# Variants of a minibinder against a DUF4440 domain-containing protein

The target is a DUF4440 domain-containing protein from Hyphomonadaceae.

Target sequence: MPDFSDIWDIEKQLWTGPAEEYDRLMAPHCVMVFPLPAGILKREKIIETVKLAPRWDHVEFDSETAVQSGEGTVTLAYVGRCLKDHDTYEAYCSSTYVKSDKGWQIVQHQQTPA

Starting binder design: QKELEDLLDAEVEEIEENGKKYYKLYLPFGKDVLIFKIPKTKKKIQRVKVAPGYTIVLDKEKKRIKLIAAFGVMEFVYKIRQ

Backbone model:
């Protein structure tokens, strides 16, 4: 597989990590699209939302695809399977990252629940 | 008990629509409130998929609600709204 392992590591951190990681790993203008009722969230609301919930203990990815557009943009697509204790969640996901002076930062994420 | 102090406060209202009984759940979500309706049953614990990507577990013995969603697993304590 191509050398996008650092971006895939960031993607996992966004599923399992606390709100402080989101503040560091999100670009200034990030949008995420979740199933209703949460819907379309922007940066401040994303951080607020992550603060409300204990994060997933574990996430596994399947069907990983990564596409680079130009020098500084990568889009990920995958199936995410999350676990906390005995509770699970599965979704088809996409994420887009741009490269900045701070490294790769997420600008877009979307989930279609399985 | 720190775990109890970390739980969010929710409300449950018993309602009837078209002759059927439901629990209407009011779950805090930041400054917003998420509202879900599930059938009222005699089970002590109900697990209901209330929308794509959202599952509710209502535990009537412990008076707790668990919401399983993209963001993680949120847990609430609740009281009955009169």
């Amino acid at each position: 597989m191509p050398d996008f392992s650092d971006i895939w590591d960031i993607e996992k951190q966004l599923w399992t990590g606390p709100a402080e990681e989101y503040d560091r790993l999100m670009a200034p203008h990030c949008v995420m699209v979740f199933p209703l009722p949460a819907g379309i969230l922007k940066r401040e609301k994303i951080i607020e939302t992550v603060k409300l919930a204990p994060r997933w203990d574990h996430v596994e990815f399947d069907s990983e695809t990564a596409v680079q557009s130009g020098e500084g943009t990568v889009t990920l697509a995958y199936v995410g399977r999350c676990l906390k204790d005995h509770d699970t969640y599965e979704a088809y996901c996409s994420s887009t990252y741009v490269k900045s002076d701070k490294g790769w930062q997420i600008v877009q994420h979307q989930q279609t629940p399985a | 008990q720190k775990e109890l102090e970390d739980l969010l406060d929710a409300e449950v209202e018993e309602i009837e629509e078209n002759g059927k009984k439901y629990y209407k759940l009011y779950l805090p979500f930041g400054k917003d409130v998420l509202i879900f309706k599930i059938p009222k049953t005699k089970k002590k614990i109900q697990r209901v998929k209330v929308a794509p990507g959202y599952t509710i577990v209502l535990d009537k013995e412990k008076k707790r609600i668990k919401l399983i969603a993209a963001f993680g697993v949120m847990e609430f304590v609740y009281k009955i709204r009169q």

Every structure and every effect on binding described here is computed by a model; nothing has been measured.

## p.Phe71Gln

The mutation p.Phe71Gln, in a binder loop, is predicted to be severely damaging, so the starting design remains the current lead. Phe71 lies against target Phe34, Ala38 and Thr49, and its backbone hydrogen-bonds to Arg55. Gln71 keeps the backbone bond but touches only Thr49, and the modelled pose shifts. A polar side chain probably cannot replace the aromatic ring in this largely nonpolar pocket.

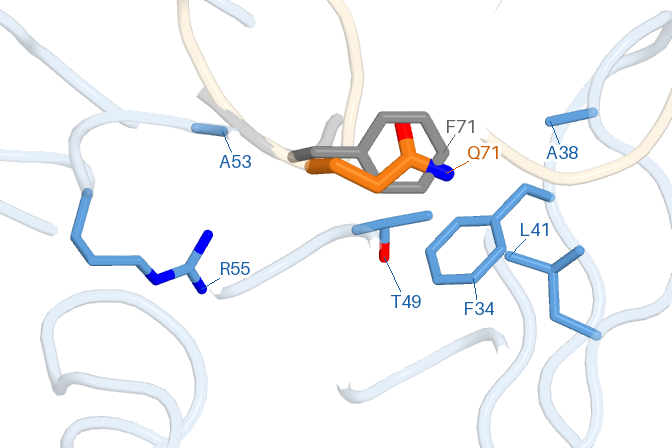
Close-up of p.Phe71Gln, with the old side chain in gray, the new one in orange and target residues, including Phe34, Ala38 and Thr49, in blue. These views use one predicted model apiece and draw its polar contacts as dashes; only those that persist from model to model count as bonds in the text.

## p.Phe29Asp, p.Lys31Tyr and p.Ala70Asn

Together, p.Phe29Asp, p.Lys31Tyr and p.Ala70Asn lower predicted affinity sharply, and the lead is unchanged. In the lead, strand residue Phe29 covers target Thr49 and Leu52, Lys31 makes marginal contact with Lys45 and Glu48, and Ala70 sits against Phe34 and Tyr89 while its backbone bonds to Trp56. The variant's pose is too uncertain to read new contacts. Placing a charge beside Leu52 may contribute, but the three effects cannot be separated.

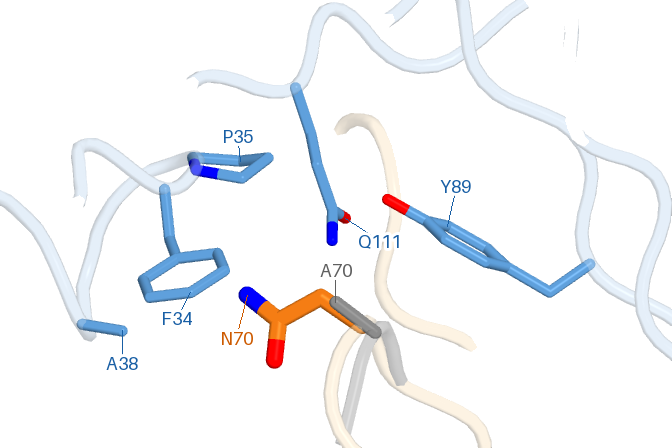
Close-up of p.Ala70Asn, with target residues Phe34, Tyr89 and Gln111 among those drawn.

## p.Phe29Ser, p.Gly72Leu and p.Val73Lys

The calculation strongly disfavors the combination of p.Phe29Ser, p.Gly72Leu and p.Val73Lys; the starting design stays in place. Phe29 again loses its ring, here to a small polar group. On strand 7, Gly72 only grazes target Ala53, Pro54 and Trp56, whereas Val73 lies against Trp56, Lys84 and Asp87. No reliable pose shows what replaces these contacts. One plausible factor is the positive charge of Lys73 near target Lys84, though no single mutation can be blamed.

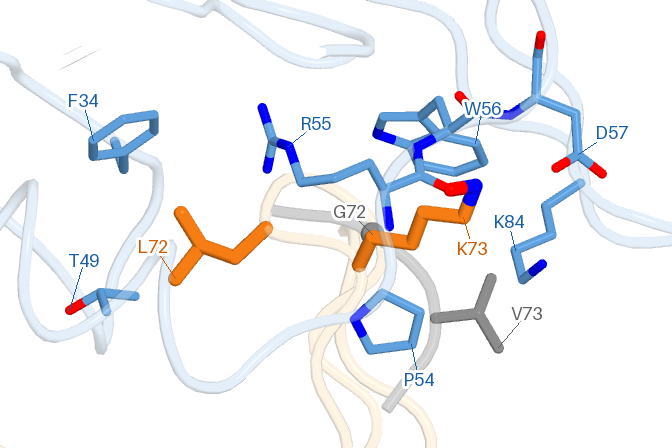
Close-up of p.Val73Lys and p.Gly72Leu, with target residues Trp56, Lys84 and Pro54 among those drawn.

## p.Lys66Leu, p.Ala70Pro and p.Phe71Ala

Predicted affinity is far lower with p.Lys66Leu, p.Ala70Pro and p.Phe71Ala combined, and the current lead stands. Lys66, on strand 6, forms a salt bridge with target Asp87, which leucine cannot form. Ala71 is also much smaller than the phenylalanine that fills the space by Phe34, Ala38 and Thr49. Either loss could matter, as could proline at position 70, but the pose is too unsure to apportion the effect.

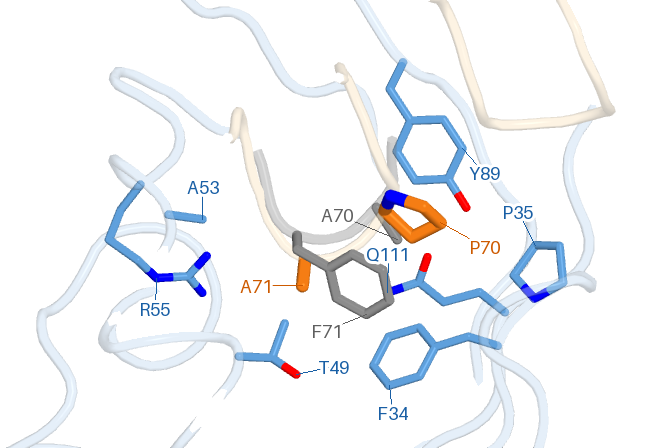
Close-up of p.Ala70Pro and p.Phe71Ala, with target residues Phe34, Thr49 and Tyr89 among those drawn.

## p.Leu8Val, p.Ile68Ala and p.Phe71Pro

The variant carrying p.Leu8Val, p.Ile68Ala and p.Phe71Pro is expected to bind far less well, leaving the lead as it was. Leu8 has no steady target contact. Ile68 rests against target Asp87 from strand 6, and Phe71 occupies its usual pocket. The new contacts cannot be read with confidence. Loss of the aromatic ring at position 71 is a likely contributor, but not an isolated cause.

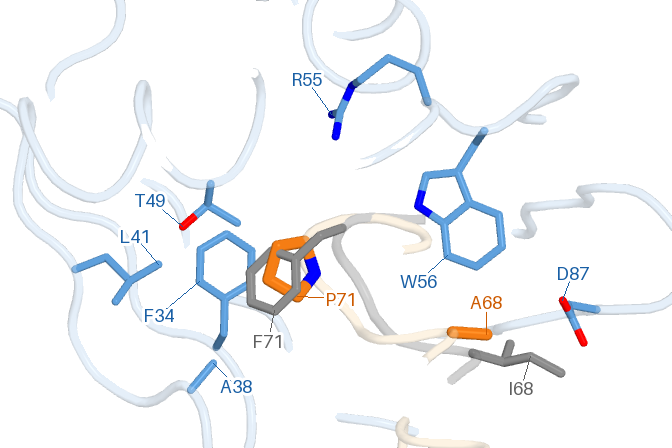
Close-up of p.Phe71Pro and p.Ile68Ala, with target residues Phe34, Thr49 and Asp87 among those drawn.

## p.Phe29Glu and p.Lys49Pro

With p.Phe29Glu and p.Lys49Pro, predicted affinity falls steeply, and the starting design is retained. Phe29 loses its nonpolar side chain beside Thr49 and Leu52; Lys49, on strand 4, merely brushes target Ala114. Target Lys45 is near position 29, yet the opposite charge of Glu29 brings no predicted benefit. The charge may suit Leu52 poorly, although the paired mutation and an unreliable pose leave this open.

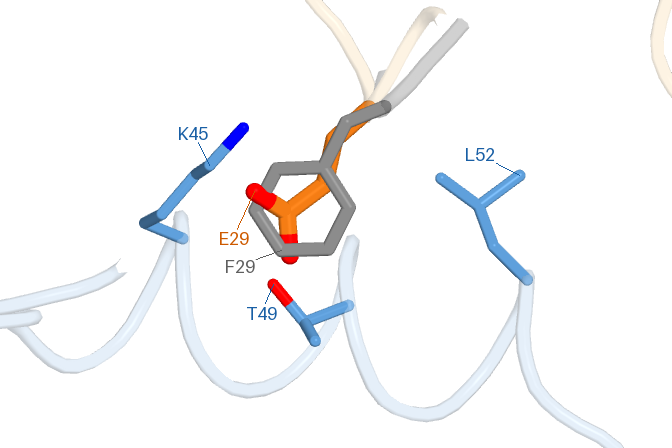
Close-up of p.Phe29Glu, with target residues Lys45, Thr49 and Leu52.

## p.Pro52Ile and p.Phe71Trp

The pair p.Pro52Ile and p.Phe71Trp is predicted to be tolerated, with affinity essentially unchanged, so it is not carried forward. Trp71 still lies against target Ala38 and Thr49 and keeps the backbone bond to Arg55, though it loses Phe34. Pro52, a loop residue at the edge of Pro35, Leu36 and Pro113, becomes an isoleucine with firmer contact to Pro113. Tryptophan probably serves here because it is also large and aromatic.

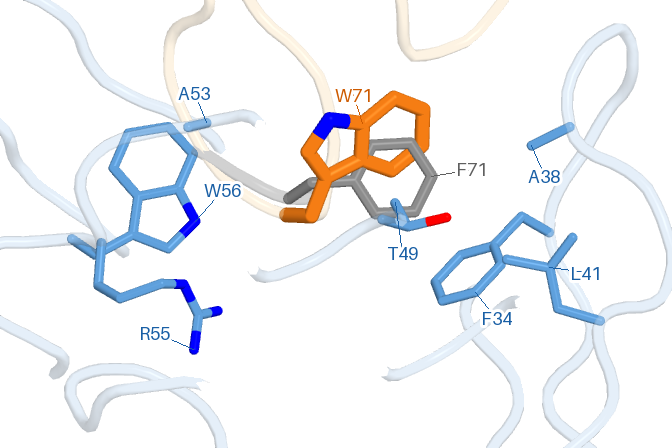
Close-up of p.Phe71Trp, with target residues Phe34, Ala38, Thr49 and Arg55 among those drawn.

## p.Val73His

Alone, p.Val73His is predicted to be severely damaging, and the lead does not change. Val73 contacts target Trp56, Lys84 and Asp87 through a compact nonpolar side chain. Histidine is larger and more polar, which may disrupt this fit, but the variant has no dependable pose to confirm it.

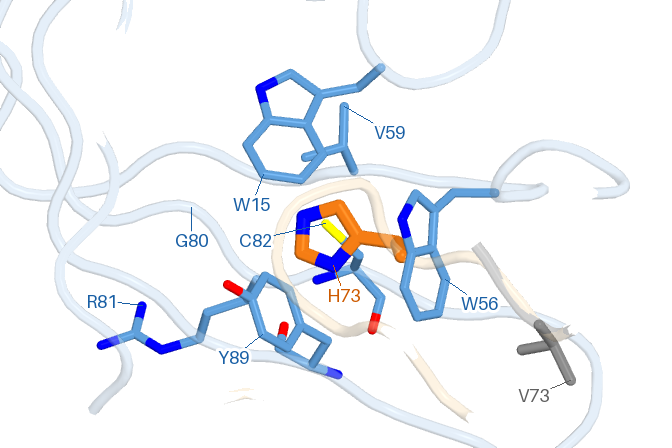
Close-up of p.Val73His, with the variant laid onto the earlier design's pose and target residues including Trp56 and Tyr89.

## p.Ala70Ser

The single mutation p.Ala70Ser is heavily disfavored by the calculation; the starting design remains the lead. Ala70 touches target Phe34 and Tyr89, two aromatic residues, and its backbone bonds to Trp56. Serine adds only one hydroxyl group, so its polarity is the likeliest problem. The uncertain pose does not explain why so small a change costs so much.

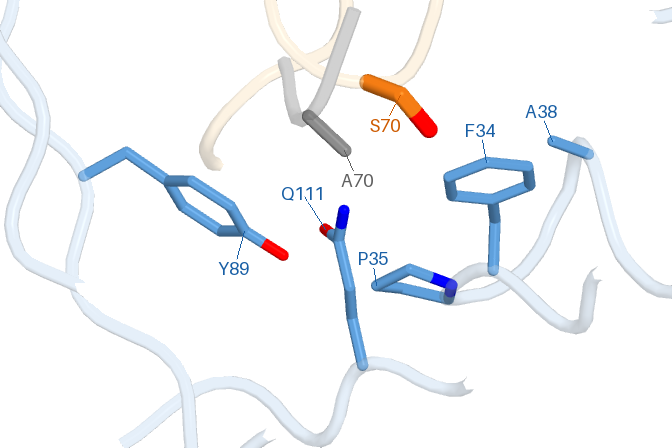
Close-up of p.Ala70Ser, with target residues Phe34, Tyr89 and Gln111 among those drawn.

## p.Tyr54Met

For p.Tyr54Met, predicted affinity is about the same, and the current lead is kept. On strand 5, the Tyr54 side chain hydrogen-bonds to the backbone of target Pro35 and Ala38 and covers Pro35, Leu36 and Pro37. Met54 retains only Pro37. Binder residues Phe29 and Phe71 gain contact with Pro37, and Ala70 with Pro35, which may offset the loss, even though the salt bridge from binder Asp32 to target Lys45 disappears.

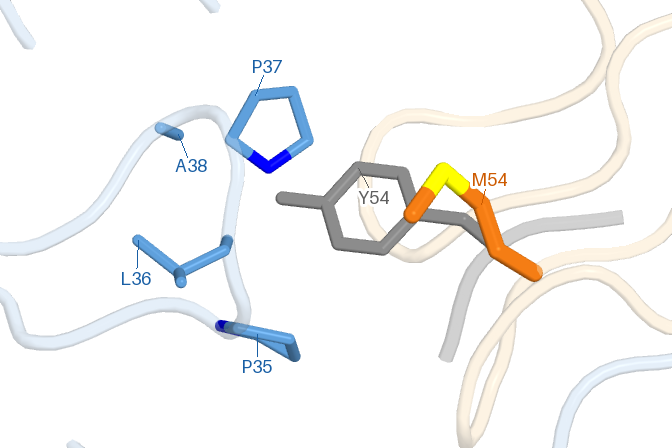
Close-up of p.Tyr54Met, with target residues Pro35, Leu36, Pro37 and Ala38.

## p.Ala70Gly and p.Met74Tyr

Together, p.Ala70Gly and p.Met74Tyr are predicted to be clearly advantageous, and this variant becomes the current lead. Gly70 gives up contact with target Phe34 and Tyr89 but keeps its backbone bond to Trp56. On strand 7, Tyr74 still covers Leu52 and Ala53, as Met74 does, and its side chain adds a hydrogen bond to the backbone of Thr49. That added bond is a plausible source of the gain, though the two mutations are not tested apart.

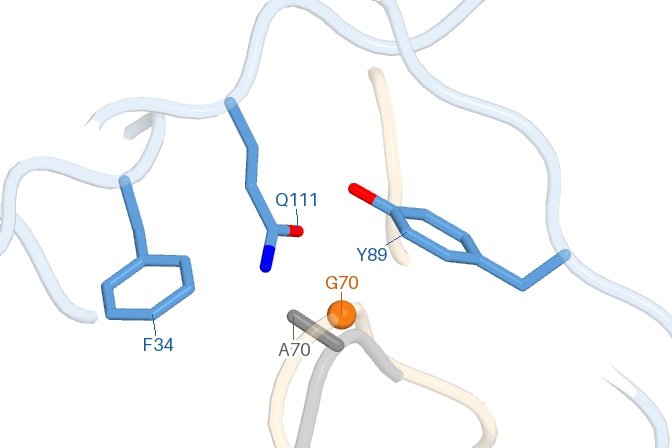
Close-up of p.Ala70Gly, with target residues Phe34, Tyr89 and Gln111.

## p.Lys66Leu, p.Gly70Ala and p.Tyr74Phe

Relative to the new lead, p.Lys66Leu, p.Gly70Ala and p.Tyr74Phe together reduce predicted affinity greatly, and none is kept. Leu66 only skims target Asp87, without the salt bridge. Ala70 regains Phe34 and Tyr89, while Phe74 still covers Thr49, Leu52 and Ala53 but loses the side-chain hydrogen bond. The lost polar interactions may outweigh the recovered contacts; their separate shares are unknown.

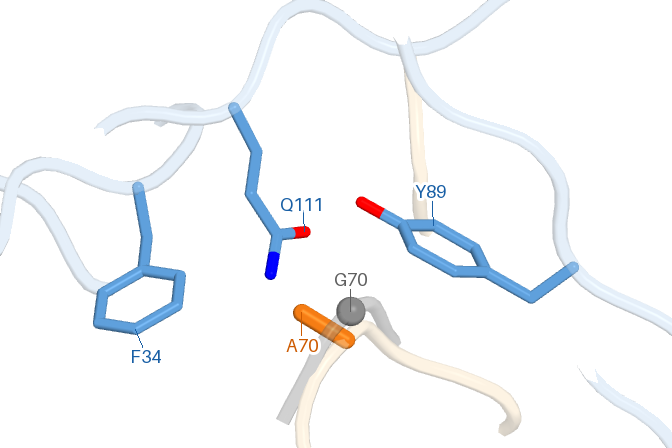
Close-up of p.Gly70Ala, with target residues Phe34, Tyr89 and Gln111.

## p.Phe29Ile

Predicted affinity is clearly higher with p.Phe29Ile alone, which is carried forward in the new current lead. Ile29 keeps the backbone bond to target Lys45 and the contact with Thr49, but gives up side-chain contact with Lys45 and Leu52. Tyr74 now also touches Thr49. A smaller, still nonpolar residue seems to suit this site, although the contacts, several of them lost, do not fully explain the improvement.

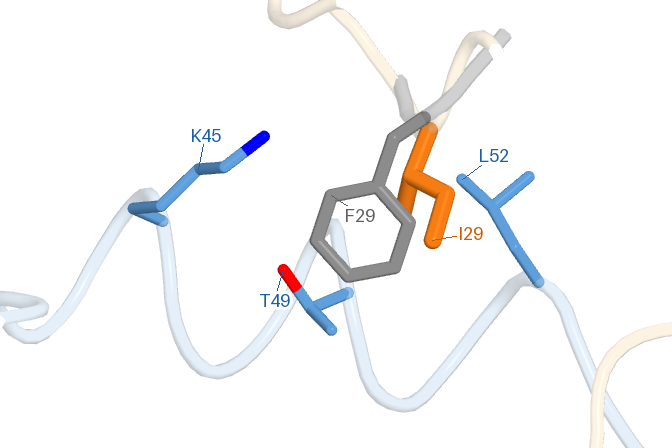
Close-up of p.Phe29Ile, with target residues Lys45, Thr49 and Leu52.

## p.Asp32Arg and p.Ala69Gly

The calculation rates p.Asp32Arg with p.Ala69Gly as far worse, so the lead keeps Asp32 and Ala69. Asp32, on strand 3, forms a salt bridge with target Lys45. Arg32 instead hydrogen-bonds to the backbone of Pro37 and Ala38. Position 69 has only slight contact with Trp56 and Tyr89 before and after. Replacing an attraction to Lys45 with a like charge is a reasonable explanation, but not an isolated one.

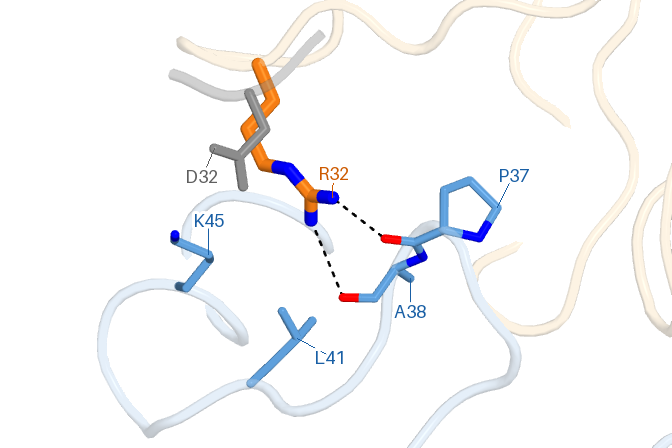
Close-up of p.Asp32Arg, with target residues Pro37, Ala38, Leu41 and Lys45.

## p.Gly30Ile, p.Leu34Phe and p.Pro52Glu

The set p.Gly30Ile, p.Leu34Phe and p.Pro52Glu is expected to enhance affinity clearly, and all three mutations enter the current lead. Loop residue Ile30 reaches target Leu41, Glu48 and Thr49, where Gly30 has only marginal contacts. On strand 3, Phe34 adds Ala38 to the Pro37 contact made by Leu34. Glu52 remains peripheral. Added nonpolar surface may outweigh the loss of the Asp32 salt bridge with Lys45, but the mutations are not separated.

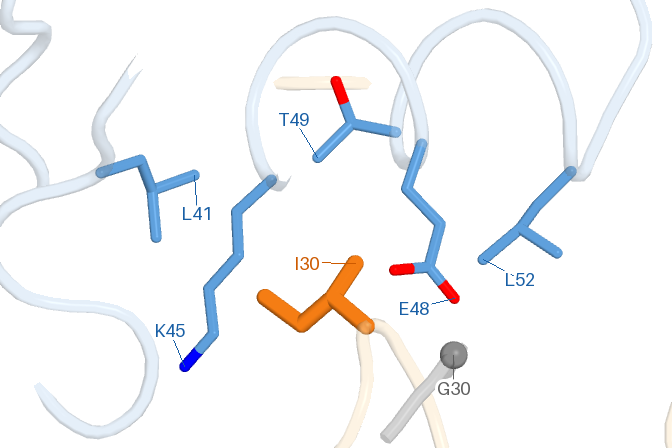
Close-up of p.Gly30Ile, with target residues Leu41, Glu48 and Thr49 among those drawn.

## p.Lys2Ile, p.Ala69Leu and p.Tyr74Phe

Combining p.Lys2Ile, p.Ala69Leu and p.Tyr74Phe is predicted to be severely damaging, and the lead is unaltered. Position 2 has no steady target contact, and position 69 stays marginal to Trp56 and Tyr89. Phe74 still covers target Thr49, Leu52 and Ala53 but lacks tyrosine's hydrogen bond to the Thr49 backbone. That loss may contribute, though the contacts alone do not account for so large a drop.

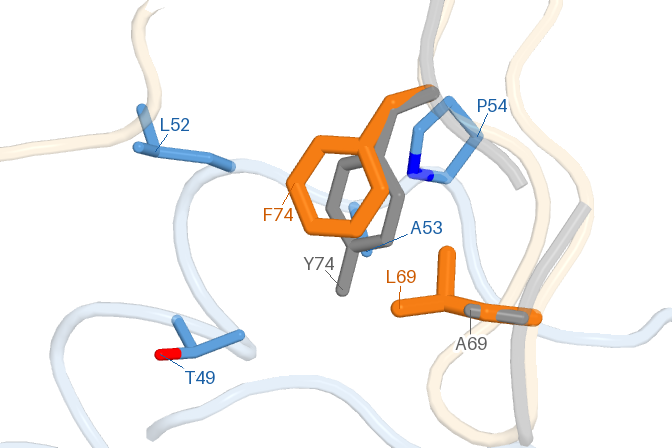
Close-up of p.Tyr74Phe and p.Ala69Leu, with target residues Thr49, Leu52, Ala53 and Pro54.

## p.Ile30Leu, p.Phe34Pro and p.Phe71Ile

With p.Ile30Leu, p.Phe34Pro and p.Phe71Ile, predicted affinity drops sharply, and the current lead is retained. Leu30 trades target Leu41, Glu48 and Thr49 for Ala38. Pro34 has no steady target contact, whereas Phe34 covers Pro37 and Ala38. Ile71 keeps Phe34 and Thr49 but loses Ala38. Reduced nonpolar and aromatic contact is the likely theme, with no one mutation identified as decisive.

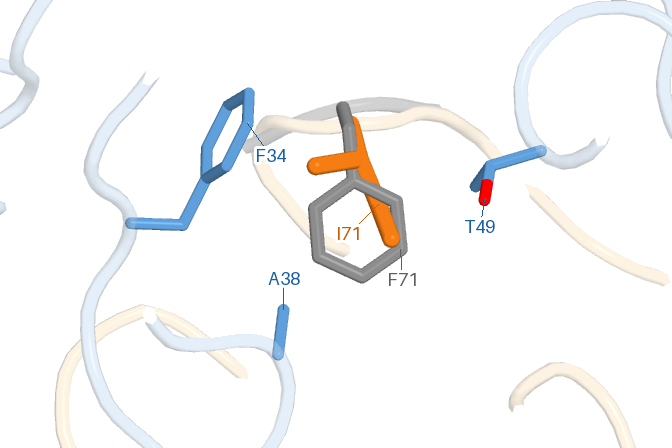
Close-up of p.Phe71Ile, with target residues Phe34, Ala38 and Thr49.

## The final design

The best design overall is the lead from p.Gly30Ile, p.Leu34Phe and p.Pro52Glu, which also carries p.Phe29Ile, p.Ala70Gly and p.Met74Tyr. Its predicted affinity is far higher than that of the starting design.

Final binder sequence: QKELEDLLDAEVEEIEENGKKYYKLYLPIIKDVFIFKIPKTKKKIQRVKVAEGYTIVLDKEKKRIKLIAGFGVYEFVYKIRQ

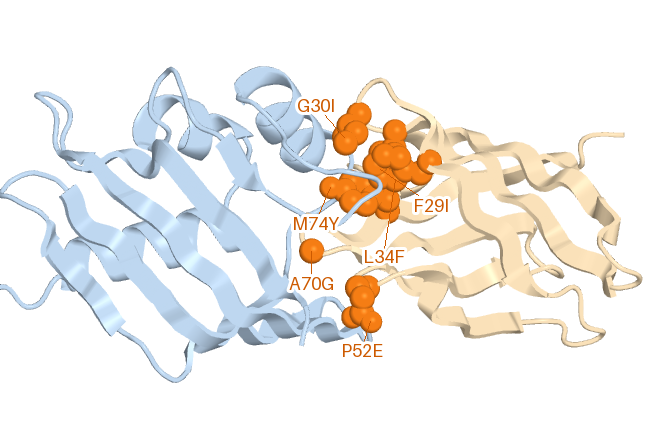
The whole final complex, with the target in pale blue, the binder in pale orange and the side chains that differ from the start as orange spheres.

## What this target wants from a binder

The predictions favor a largely nonpolar surface against target Phe34 to Ala38 and Thr49 to Ala53, bordered by a few well-placed polar contacts. Binder position 71 calls for a large aromatic residue: phenylalanine serves, tryptophan appears tolerated, and glutamine alone is very costly. Position 29 favors isoleucine over phenylalanine, while its acidic and serine variants all fare badly in combinations. Position 73 should stay valine rather than histidine.

At position 70, serine is strongly disfavored; glycine occurs in the better designs, but its own contribution is unresolved. Tyrosine at 74 looks preferable to phenylalanine, isoleucine at 30 and phenylalanine at 34 look useful, and Lys66 seems worth keeping opposite target Asp87. All of these rest on combined mutations. Tyr54 can become methionine at little predicted cost. An acidic residue at 32 appears safer than arginine near target Lys45, although its salt bridge is absent from the final model. The main things to avoid are polar replacements in the nonpolar pockets and the loss of aromatic bulk at position 71.